How a nanobody might be improved against a polyprenyl synthetase family protein

The target is a polyprenyl synthetase family protein, or possibly one domain of it; enzymes of this family build isoprenoid chains. The binder is a nanobody of 125 residues. Both chains are numbered sequentially from their first residue.

Target sequence: MKHIRQLVEQEFTTVNELIIQSLESRIETVNQIGHYIVNSGGKRVRPLVVLLTAKACQAETKDAVQMATIIEFIHTATLLHDDVVDGSELRRGRPTANAVWDNATAVLVGDFIYSRAFQMIASLNNQEATEILAETTNVIAATIITPLENIFYHFTDYHLP

Starting nanobody: DVQLVESGGGLVQPGGSLRLSCAASGRTSSIIGTGWFRQAPGKAREFVVAILLSGGTFDAVSLEGRFTISRDNAKNTVYLQINSLRPEDTAVYYCASADPSGPFEIDDPDDYQYWGQGTLVTVSS

Folding the sequences together gives this model.
């Protein structure tokens, strides 16, 4: 795990910074929930997968960081909506956003995060990247994540499916 | 910044009741949860109860529902009602609040950023 993460350590740090910056809003409640979500996040496996894939493909660092952030935002917004739908009050011992604020607020902030993800996708100005991101976030990213947690614990070599 | 001031501690007999207050001032709009912790002499700080911004509450199962948290938003004050007091409830009681700047496991004192100075509750015959 530590060896694999070191391959993209600077990029990973930049993604974490970009996530925080991209959630800033003039509306205080959006800022509060954005920070709460970022600080309740787990190991951030999905951004790490994107960064390692981009490195293997020799993609530009700037594009890799932006793509990793986009994927994390889509995942986070999905969790916010799922917690509302499921009526969840705790996630890994932490109160869900809908438990801290309310259902309507959690849904609206999830929508805001989706909107930020779309703004970031549009700023790529690359139809092929946009298509790949959409496919990856819906199908391939969901399929990859569980095996890649095992990879990061037990593997020193990365191979994209 | 957020300032928290506890009050209402004192000497009570076993079986009695006590209500503690925690008055908040400063930038209280950032608070997402407020909790009560206690620390008996020579022991670690222990979670008692918490109330979320939404009004939802969580309490330590080991305390058997004897501790009830409530909030008065007009006064920026959170209350801890302690019933059926026992000698083992003797402790300094701390009020603590969390903002969204870090993780927030509701029973983890390290996840609360703002703390009062504590109020002593002594249960003795």
């Amino acid at each position: 795990m530590k060896h694999i993460r070191q391959l993209v350590e600077q990029e990973f740090t930049t993604v974490n910074e970009l996530i925080i910056q991209s959630l800033e809003s003039r509306i205080e409640t959006v800022n509060q929930i954005g920070h709460y979500i970022v600080n309740s996040g787990g190991k951030r496996v999905r951004p790490l997968v994107v960064l390692l894939t981009a490195k293997a493909c020799q993609a530009e660092t700037k594009d890799a960081v932006q793509m990793a952030t986009i994927i994390e935002f889509i995942h986070t917004a999905t969790l916010l909506h799922d917690d509302v739908v499921d009526g969840s009050e705790l996630r890994r011992g932490r109160p869900t956003a809908n438990a801290v604020w309310d259902n309507a607020t959690a849904v609206l902030v999830g929508d805001f995060i989706y909107s930020r993800a779309f703004q970031m996708i549009a700023s790529l100005n690359n139809q092929e990247a946009t298509e790949i991101l959409a496919e990856t976030t819906n199908v391939i990213a969901a399929t990859i994540i569980t095996p890649l947690e095992n990879i990061f614990y037990h593997f020193t070599d990365y191979h994209l499916p | 910044d957020v300032q928290l001031v506890e009050s209402g501690g004192g000497l009570v007999q076993p079986g009695g009741s006590l209500r503690l207050s925690c008055a908040a001032s400063g930038r209280t709009s950032s608070i997402i949860g407020t909790g009560w912790f206690r620390q008996a002499p020579g022991k670690a700080r222990e979670f008692v109860v918490a109330i979320l911004l939404s009004g939802g509450t969580f309490d330590a199962v080991s305390l058997e529902g004897r501790f009830t948290i409530s909030r008065d938003n007009a006064k920026n004050t959170v209350y801890l009602q302690i019933n059926s007091l026992r000698p083992e409830d003797t402790a300094v009681y701390y009020c603590a609040s969390a903002d969204p700047s870090g993780p927030f496991e509701i029973d983890d004192p390290d996840d609360y950023q703002y703390w009062g100075q504590g109020t002593l509750v002594t249960v003795s015959s």

Every structure and every change in binding described here is computed; none has been measured.

In the starting model, the nanobody sits on helical residues Gln32, His35, Tyr36, Asn39, Ala99, Val100 and Trp101 of the target, and on loop residues from Ser40 to Gly41 and Glu89 to Pro95. All three of its variable loops take part. In the first, Ile32 lies against Tyr36, Val100 and Trp101, while the backbone of Ser29 hydrogen-bonds to Gln32. In the second, Leu52 and Leu53 cover the Pro95, Ala99, Val100 and Trp101 region, Ser54 hydrogen-bonds to the backbone there, and Phe58 reaches Leu90. In the third, Pro100 and Ser101 sit by Asn39, and Phe104 and Ile106 meet Pro95. This design is the first template; each variant is compared with the template of its moment.

What happens with tyrosine in place of Ile32 and glutamine in place of Leu52? Ile32 touches Tyr36, Val100 and Trp101 of the target; Leu52 touches Pro95, Ala99 and Val100. The pair is predicted to spoil binding badly, and the template stands. The model finds no trustworthy placement, so there are no new contacts to read. Perhaps the added polar groups suit this greasy surface poorly.

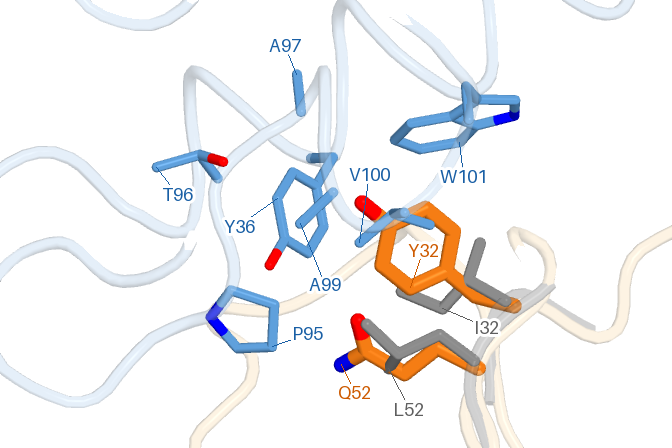
Tyrosine in place of Ile32 and glutamine in place of Leu52, laid onto the earlier pose, with old side chains gray, new ones orange and target residues, including Tyr36, Pro95, Val100 and Trp101, blue. These views use one predicted model apiece and draw its polar contacts as dashes; some don't hold up in repeat predictions, and the text doesn't count them.

Where does a variant stand with lysine in place of Gly56 and leucine in place of Ile106? Gly56 has no steady target contact; Ile106 lies against Pro95. The variant is predicted to be ahead of the template, so both edits are carried forward. Lys56 now forms a salt bridge with the target's Glu89, and Leu106 keeps Pro95 while its backbone bonds with that of Gly93. Opposite charges plausibly help at position 56, though the edits' shares cannot be separated.

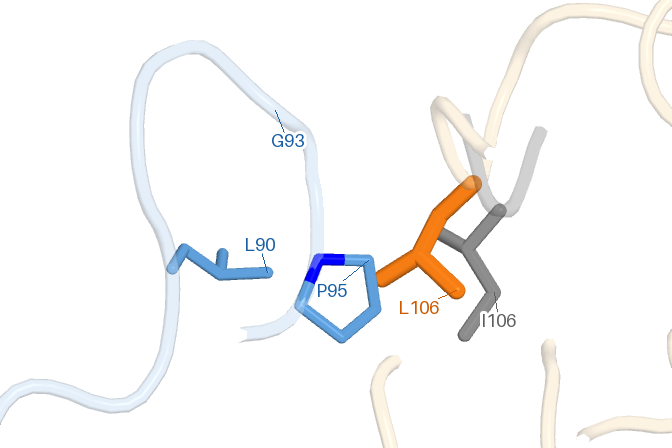
Leucine in place of Ile106, with target residues Leu90, Gly93 and Pro95.

What is the expected effect of glutamine in place of Leu52 together with leucine in place of Ser54? Leu52 covers Pro95, Ala99 and Val100. Ser54 hydrogen-bonds through its side chain to the backbone of Ala99, shares a backbone bond with Val100, and touches Trp101. Binding is expected to diminish greatly; the template is unchanged. Again no reliable pose emerges. One edit gives up a greasy side chain and the other a polar one, which may be the wrong way round for both places.

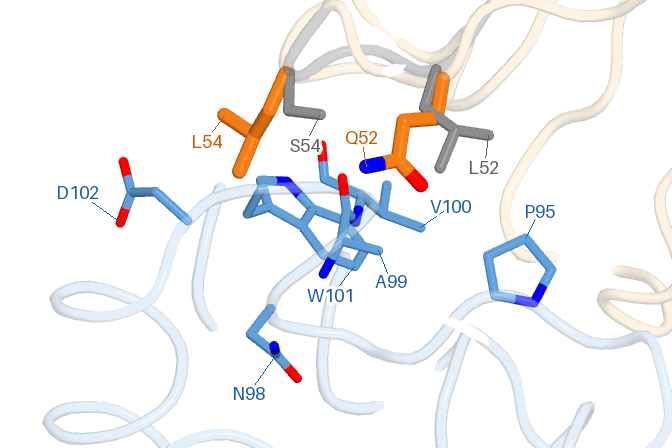
Glutamine in place of Leu52 and leucine in place of Ser54, laid onto the earlier pose, with target residues Pro95, Ala99, Val100 and Trp101.

What should be expected of leucine in place of Phe104 and proline in place of Glu105? Phe104 rests on Tyr36 and Pro95, and Glu105 on Gly93. The variant is likely impaired, by a plain margin, and is not kept. Leu104 actually touches more, adding Val100 and Trp101, but Pro105 only grazes Pro95. Ile32 and Pro100 let go of Tyr36, and Leu53 of Trp101. The new contacts, including an Asp111 salt bridge to the target's Arg94, seemingly do not repay those losses.

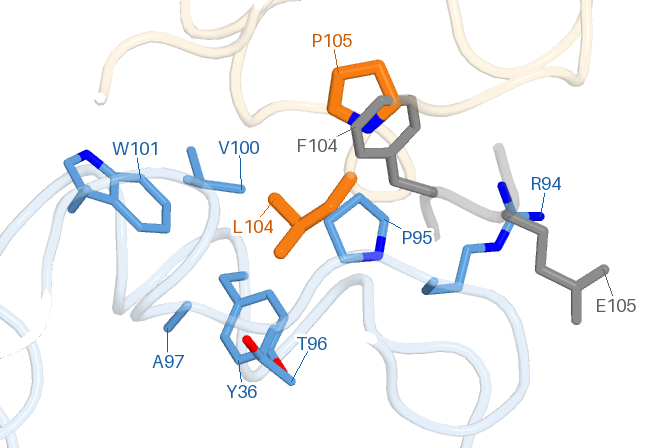
Leucine in place of Phe104 and proline in place of Glu105, with target residues Tyr36, Arg94, Pro95, Val100 and Trp101.

Do threonine in place of Leu52 and alanine in place of Ser101 raise the predicted affinity? Leu52 packs against Pro95, Ala99 and Val100; Ser101 bonds to Asn39 through its backbone. No change is expected, and the template stays. Thr52 keeps all three neighbors and adds a side-chain hydrogen bond to the backbone of Ala99. Ala101 keeps its bond, as might be expected when the backbone makes it.

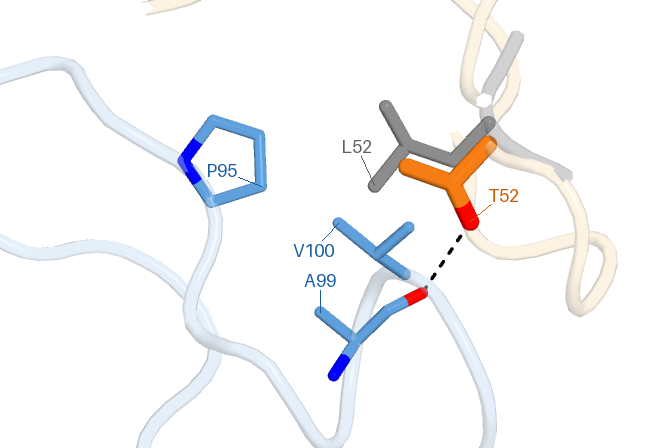
Threonine in place of Leu52, with target residues Pro95, Ala99 and Val100.

Do leucine in place of Gly102 and valine in place of Phe104 improve or spoil binding? Gly102 makes only slight contact with Asn39, while Phe104 lies on Tyr36 and Pro95. The prediction is that they spoil it, plainly though not drastically, so neither is adopted. Leu102 gains nothing, Val104 merely brushes Arg94 and Pro95, and Leu106 loses its backbone bond with Gly93. A likely reason is that valine is too small to replace the phenylalanine's contact.

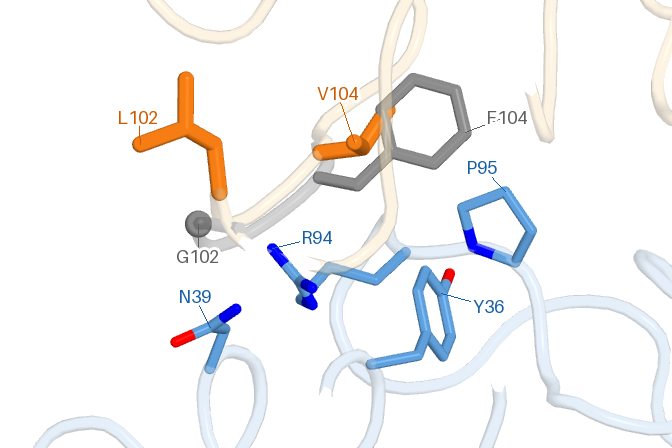
Valine in place of Phe104 and leucine in place of Gly102, with target residues Tyr36, Asn39, Arg94 and Pro95.

How does tyrosine in place of Ser29, with asparagine in place of Leu106, compare with the template? The backbone of Ser29 bonds to Gln32; Leu106 packs on Pro95 and pairs by backbone with Gly93. The variant is predicted to fall far behind, and the template holds. No dependable pose remains to explain it. Asparagine's polarity beside Pro95 is one possible cause, but the bulky tyrosine arrived at the same time.

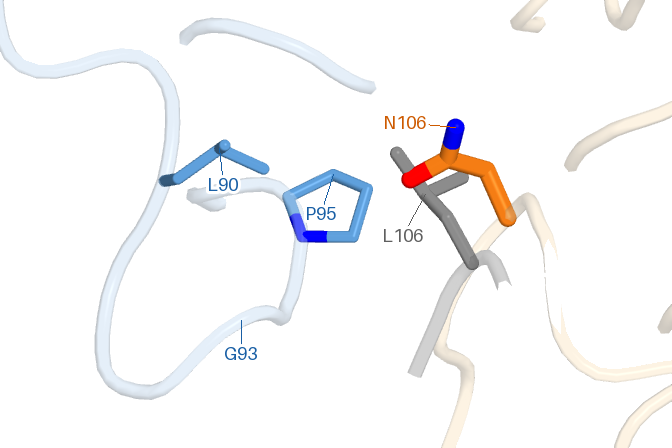
Asparagine in place of Leu106, with target residues Leu90, Gly93 and Pro95.

What is the expected effect of phenylalanine in place of Leu52 and alanine in place of Pro103? Leu52 covers Pro95, Ala99 and Val100, and Pro103 lightly meets Asn39, Ser40 and Arg94. No real effect is expected, and neither edit is taken up. Phe52 holds Pro95 and Val100 but not Ala99; Ala103 still skims Asn39 and Arg94. Phe58 also reaches Pro95. Swapping one greasy side chain for another seems tolerable at position 52.

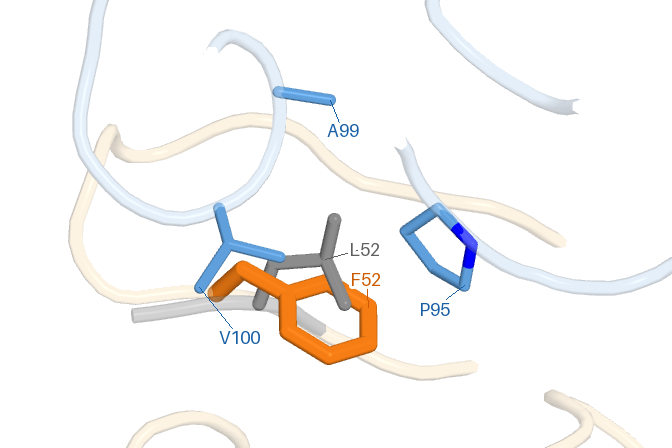
Phenylalanine in place of Leu52, with target residues Pro95, Ala99 and Val100.

What outcome is likely for glycine in place of Leu52 and arginine in place of Ser54? Leu52 has its patch of Pro95, Ala99 and Val100, and Ser54 its hydrogen bonds to Ala99 and Val100 and its contact with Trp101. The pair is likely to be severely impaired, and the template is retained. The model settles on no credible pose. Glycine has no side chain to fill the leucine's place, which may be part of the trouble.

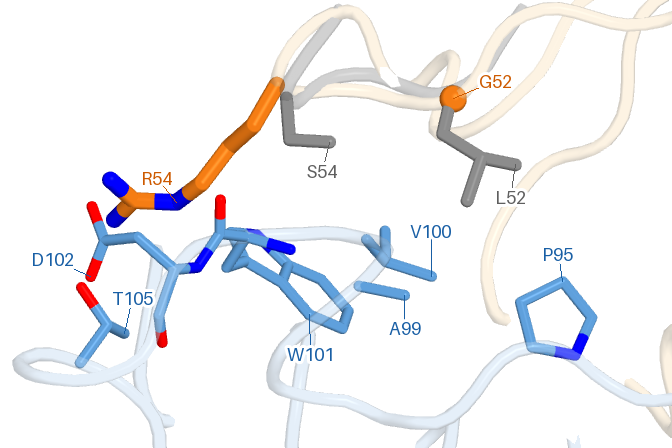
Arginine in place of Ser54 and glycine in place of Leu52, laid onto the earlier pose, with target residues Pro95, Ala99, Val100, Trp101 and Asp102.

Is higher affinity predicted for glycine in place of Ser30 and asparagine in place of Gln113? Ser30 barely meets Gln32, and Gln113 has no steady contact. Yes, an increase is predicted, and both edits enter the template. Yet Gly30 touches Gln32 as lightly as before, and Asn113 touches nothing steadily. The one addition is a backbone hydrogen bond from Pro103 to Arg94. The contacts do not really explain the gain.

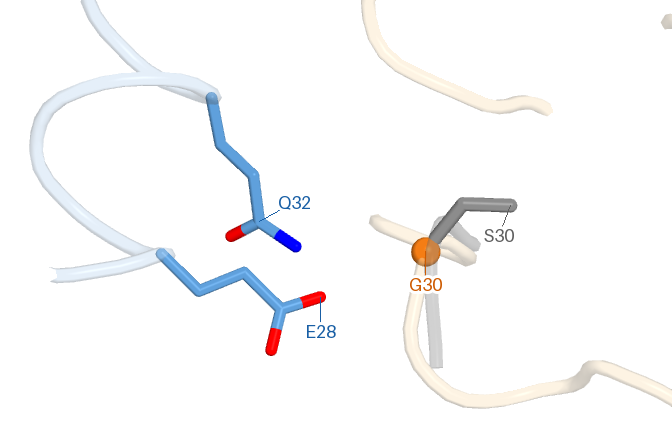
Glycine in place of Ser30, with target residues Glu28 and Gln32.

Do arginine in place of Glu105 and arginine in place of Asp107 help or harm? Glu105 lightly touches Arg92, Gly93 and Arg94; Asp107 has no steady contact. They are predicted to help, and both join the template. Arg105 makes the same light contacts, Arg107 still makes none, and Leu106 loses touch with Leu90. Positive charge near two target arginines would not obviously be favorable, so the contacts leave this improvement unexplained.

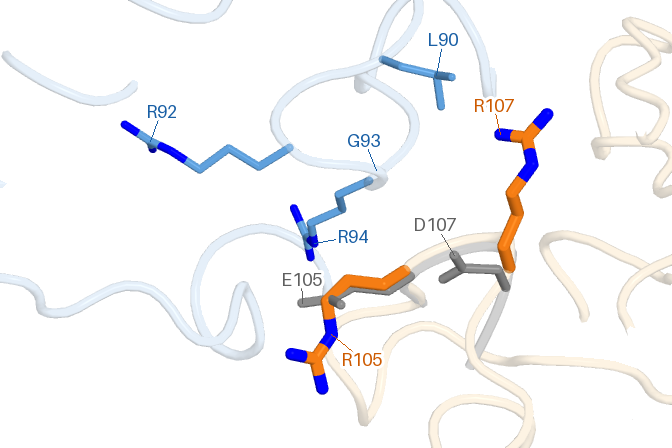
Arginine in place of Glu105 and arginine in place of Asp107, with target residues Leu90, Arg92, Gly93 and Arg94.

Where does phenylalanine in place of Leu53, joined by tyrosine in place of Gly102, stand? Leu53 packs on Val100 and Trp101, and Gly102 brushes Asn39 and Arg94. The variant is predicted to be level with the template, which is kept. Phe53 retains Trp101 but not Val100, Tyr102 adds only a faint touch on Tyr36, and Arg105 now packs on Gly93 and Arg94. Losses and gains may roughly cancel.

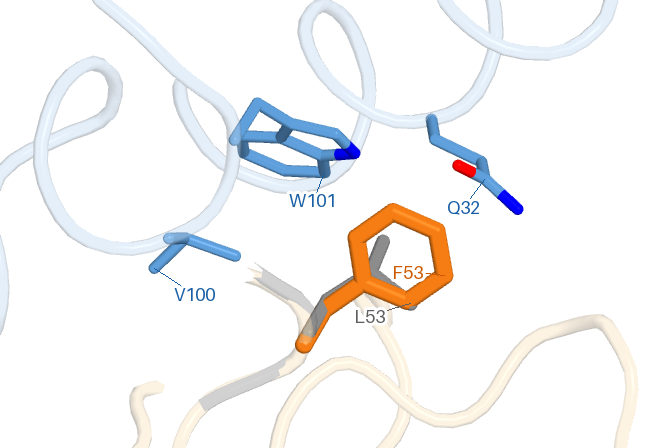
Phenylalanine in place of Leu53, with target residues Gln32, Val100 and Trp101.

What effect on binding is expected from glutamate in place of Ser54 and histidine in place of Gly102? Ser54 bonds to the backbones of Ala99 and Val100 and touches Trp101; Gly102 lightly meets Asn39 and Arg94. A plain loss is expected, so the template remains. Glu54 keeps the backbone bond with Val100 but loses the side-chain bond to Ala99, and its negative charge lies close to the target's Asp102. That repulsion is a reasonable suspect; His102 changes little.

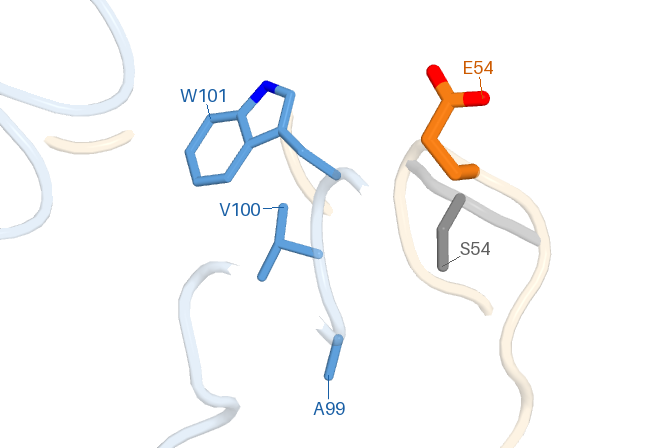
Glutamate in place of Ser54, with target residues Ala99, Val100 and Trp101.

What is likely when phenylalanine takes the place of Leu52 and valine the place of Phe58? Leu52 covers Pro95, Ala99 and Val100, and Phe58 packs on Glu89 and Leu90. The variant is likely impaired, and the template is unaltered. Phe52 keeps all its neighbors, whereas Val58 only grazes Glu89. The smaller side chain at 58 looks the likelier cause, particularly as phenylalanine at 52 was predicted to be harmless in different company.

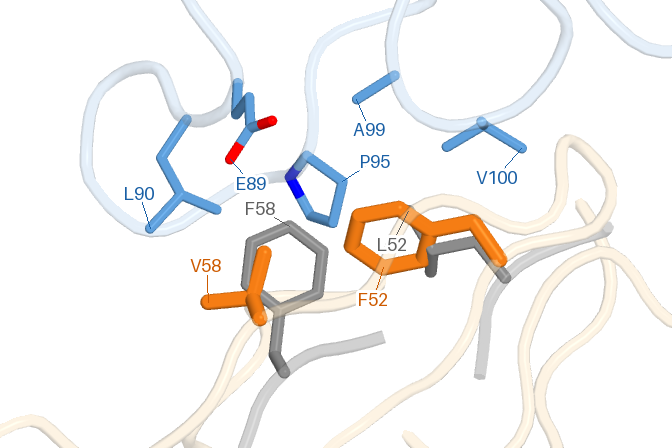
Phenylalanine in place of Leu52 and valine in place of Phe58, with target residues Glu89, Leu90, Pro95, Ala99 and Val100.

Would glycine in place of Phe104 and tyrosine in place of Arg105 increase the predicted affinity? Phe104 lies on Tyr36 and Pro95; Arg105 lightly touches Arg92, Gly93 and Arg94. No; a large decrease is predicted, and both edits are dropped. Tyr105 packs on Gly93 and Arg94, but Gly104 offers only faint contact, Phe58 leaves Glu89 and Leu90, and Leu106 loses its bond with Gly93. Removing the aromatic side chain at 104 probably matters.

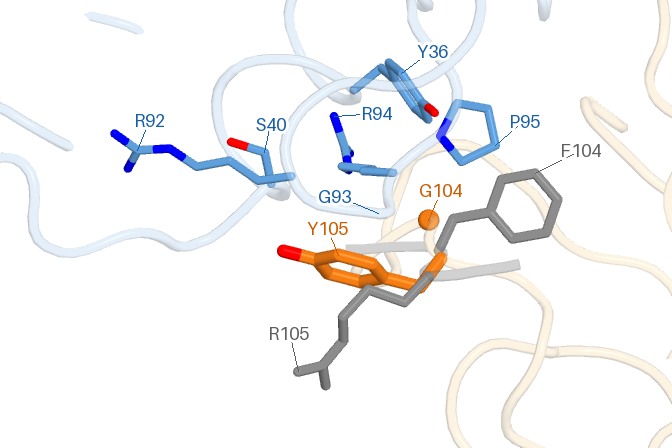
Tyrosine in place of Arg105 and glycine in place of Phe104, with target residues Tyr36, Gly93, Arg94 and Pro95.

Does returning serine in place of Gly30 and aspartate in place of Arg107 change anything? Gly30 barely meets Gln32, and Arg107 has no steady contact. It seems to do neither good nor harm in the prediction, and the template keeps Gly30 and Arg107. Ser30 and Asp107 behave at the interface as their predecessors did, while Arg105 gains Gly93 and Leu106 gains Leu90. Side chains this far from firm contact may simply matter little.

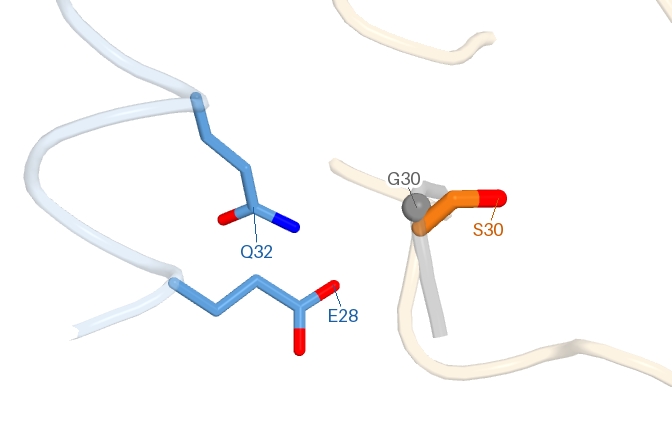
Serine in place of Gly30, with target residues Glu28 and Gln32.

How does phenylalanine in place of Ile32, with tyrosine in place of Phe58, compare? Ile32 touches Tyr36, Val100 and Trp101; Phe58 packs on Glu89 and Leu90. The variant is predicted to be plainly behind, and the template stays. Phe32 loses Trp101, and Tyr58 trades its packing for a hydrogen bond to Glu89. That bond apparently does not make up for the lost greasy contact, though the two edits cannot be told apart.

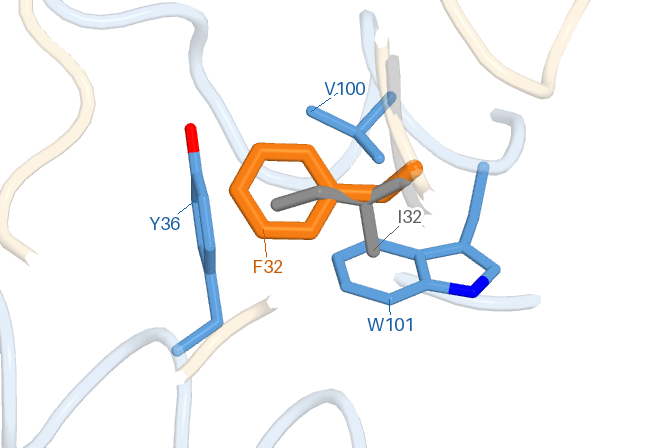
Phenylalanine in place of Ile32, with target residues Tyr36, Val100 and Trp101.

What is the expected effect of leucine in place of Pro100 and alanine in place of Leu106? Pro100 packs on Gln32, His35 and Tyr36 and bonds by backbone to Asn39; Leu106 packs on Pro95 and pairs with Gly93. Binding is expected to diminish greatly, and the template survives. Yet Leu100 exchanges only His35 for Trp101, and Ala106 keeps both partners. The contacts do not account for so large a loss.

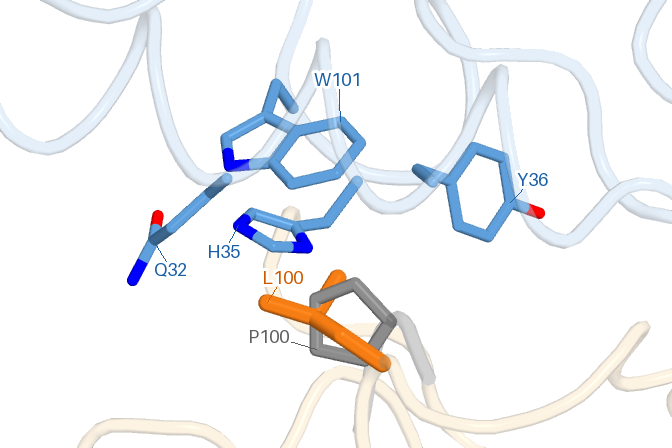
Leucine in place of Pro100, with target residues Gln32, His35, Tyr36 and Trp101.

The best design overall is therefore the template carrying Gly30, Lys56, Arg105, Leu106, Arg107 and Asn113. It is predicted to bind far better than the starting nanobody, with moderate confidence in its modelled interface.

Final nanobody: DVQLVESGGGLVQPGGSLRLSCAASGRTSGIIGTGWFRQAPGKAREFVVAILLSGKTFDAVSLEGRFTISRDNAKNTVYLQINSLRPEDTAVYYCASADPSGPFRLRDPDDYNYWGQGTLVTVSS

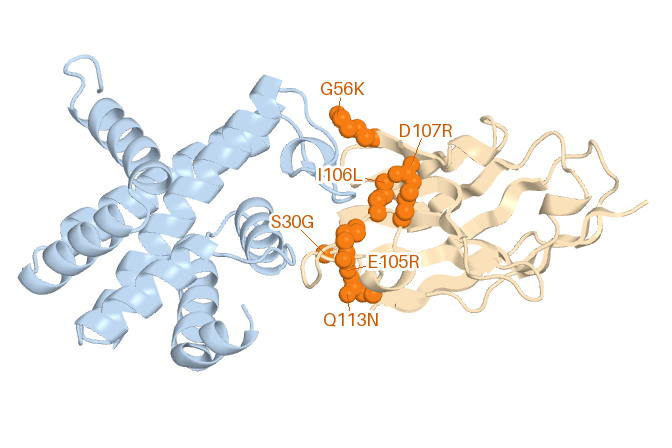
The whole final complex, with the target pale blue, the binder pale orange, and the side chains that differ from the start shown as orange spheres.

What, then, does this target want from a binder? The predictions favor greasy side chains over Pro95, Ala99, Val100 and Trp101. Position 32 does best with isoleucine among those tried. Position 52 accepts leucine, phenylalanine or threonine, while glutamine and glycine appear only in variants that fail badly, always beside another edit. Position 53 accepts leucine or phenylalanine.

Position 54 favors a small polar side chain that can bond to the backbone of Ala99; leucine, arginine and glutamate all come with losses. At 56, lysine suits Glu89. At 58 and 104, phenylalanine is favored: every replacement tried, smaller or more polar, accompanies a loss. Pro100 and Leu106 are best left alone, although each was tested only alongside other edits. Ser101 bonds through its backbone, so its side chain seems free to vary.

Arginine at 105 and the changes at 30, 107 and 113 belong to predicted gains that the contacts do not explain, so they are weaker lessons. What to avoid is clearer: polar or missing side chains over the greasy patch, negative charge near Asp102, and loss of the aromatic ring at 104.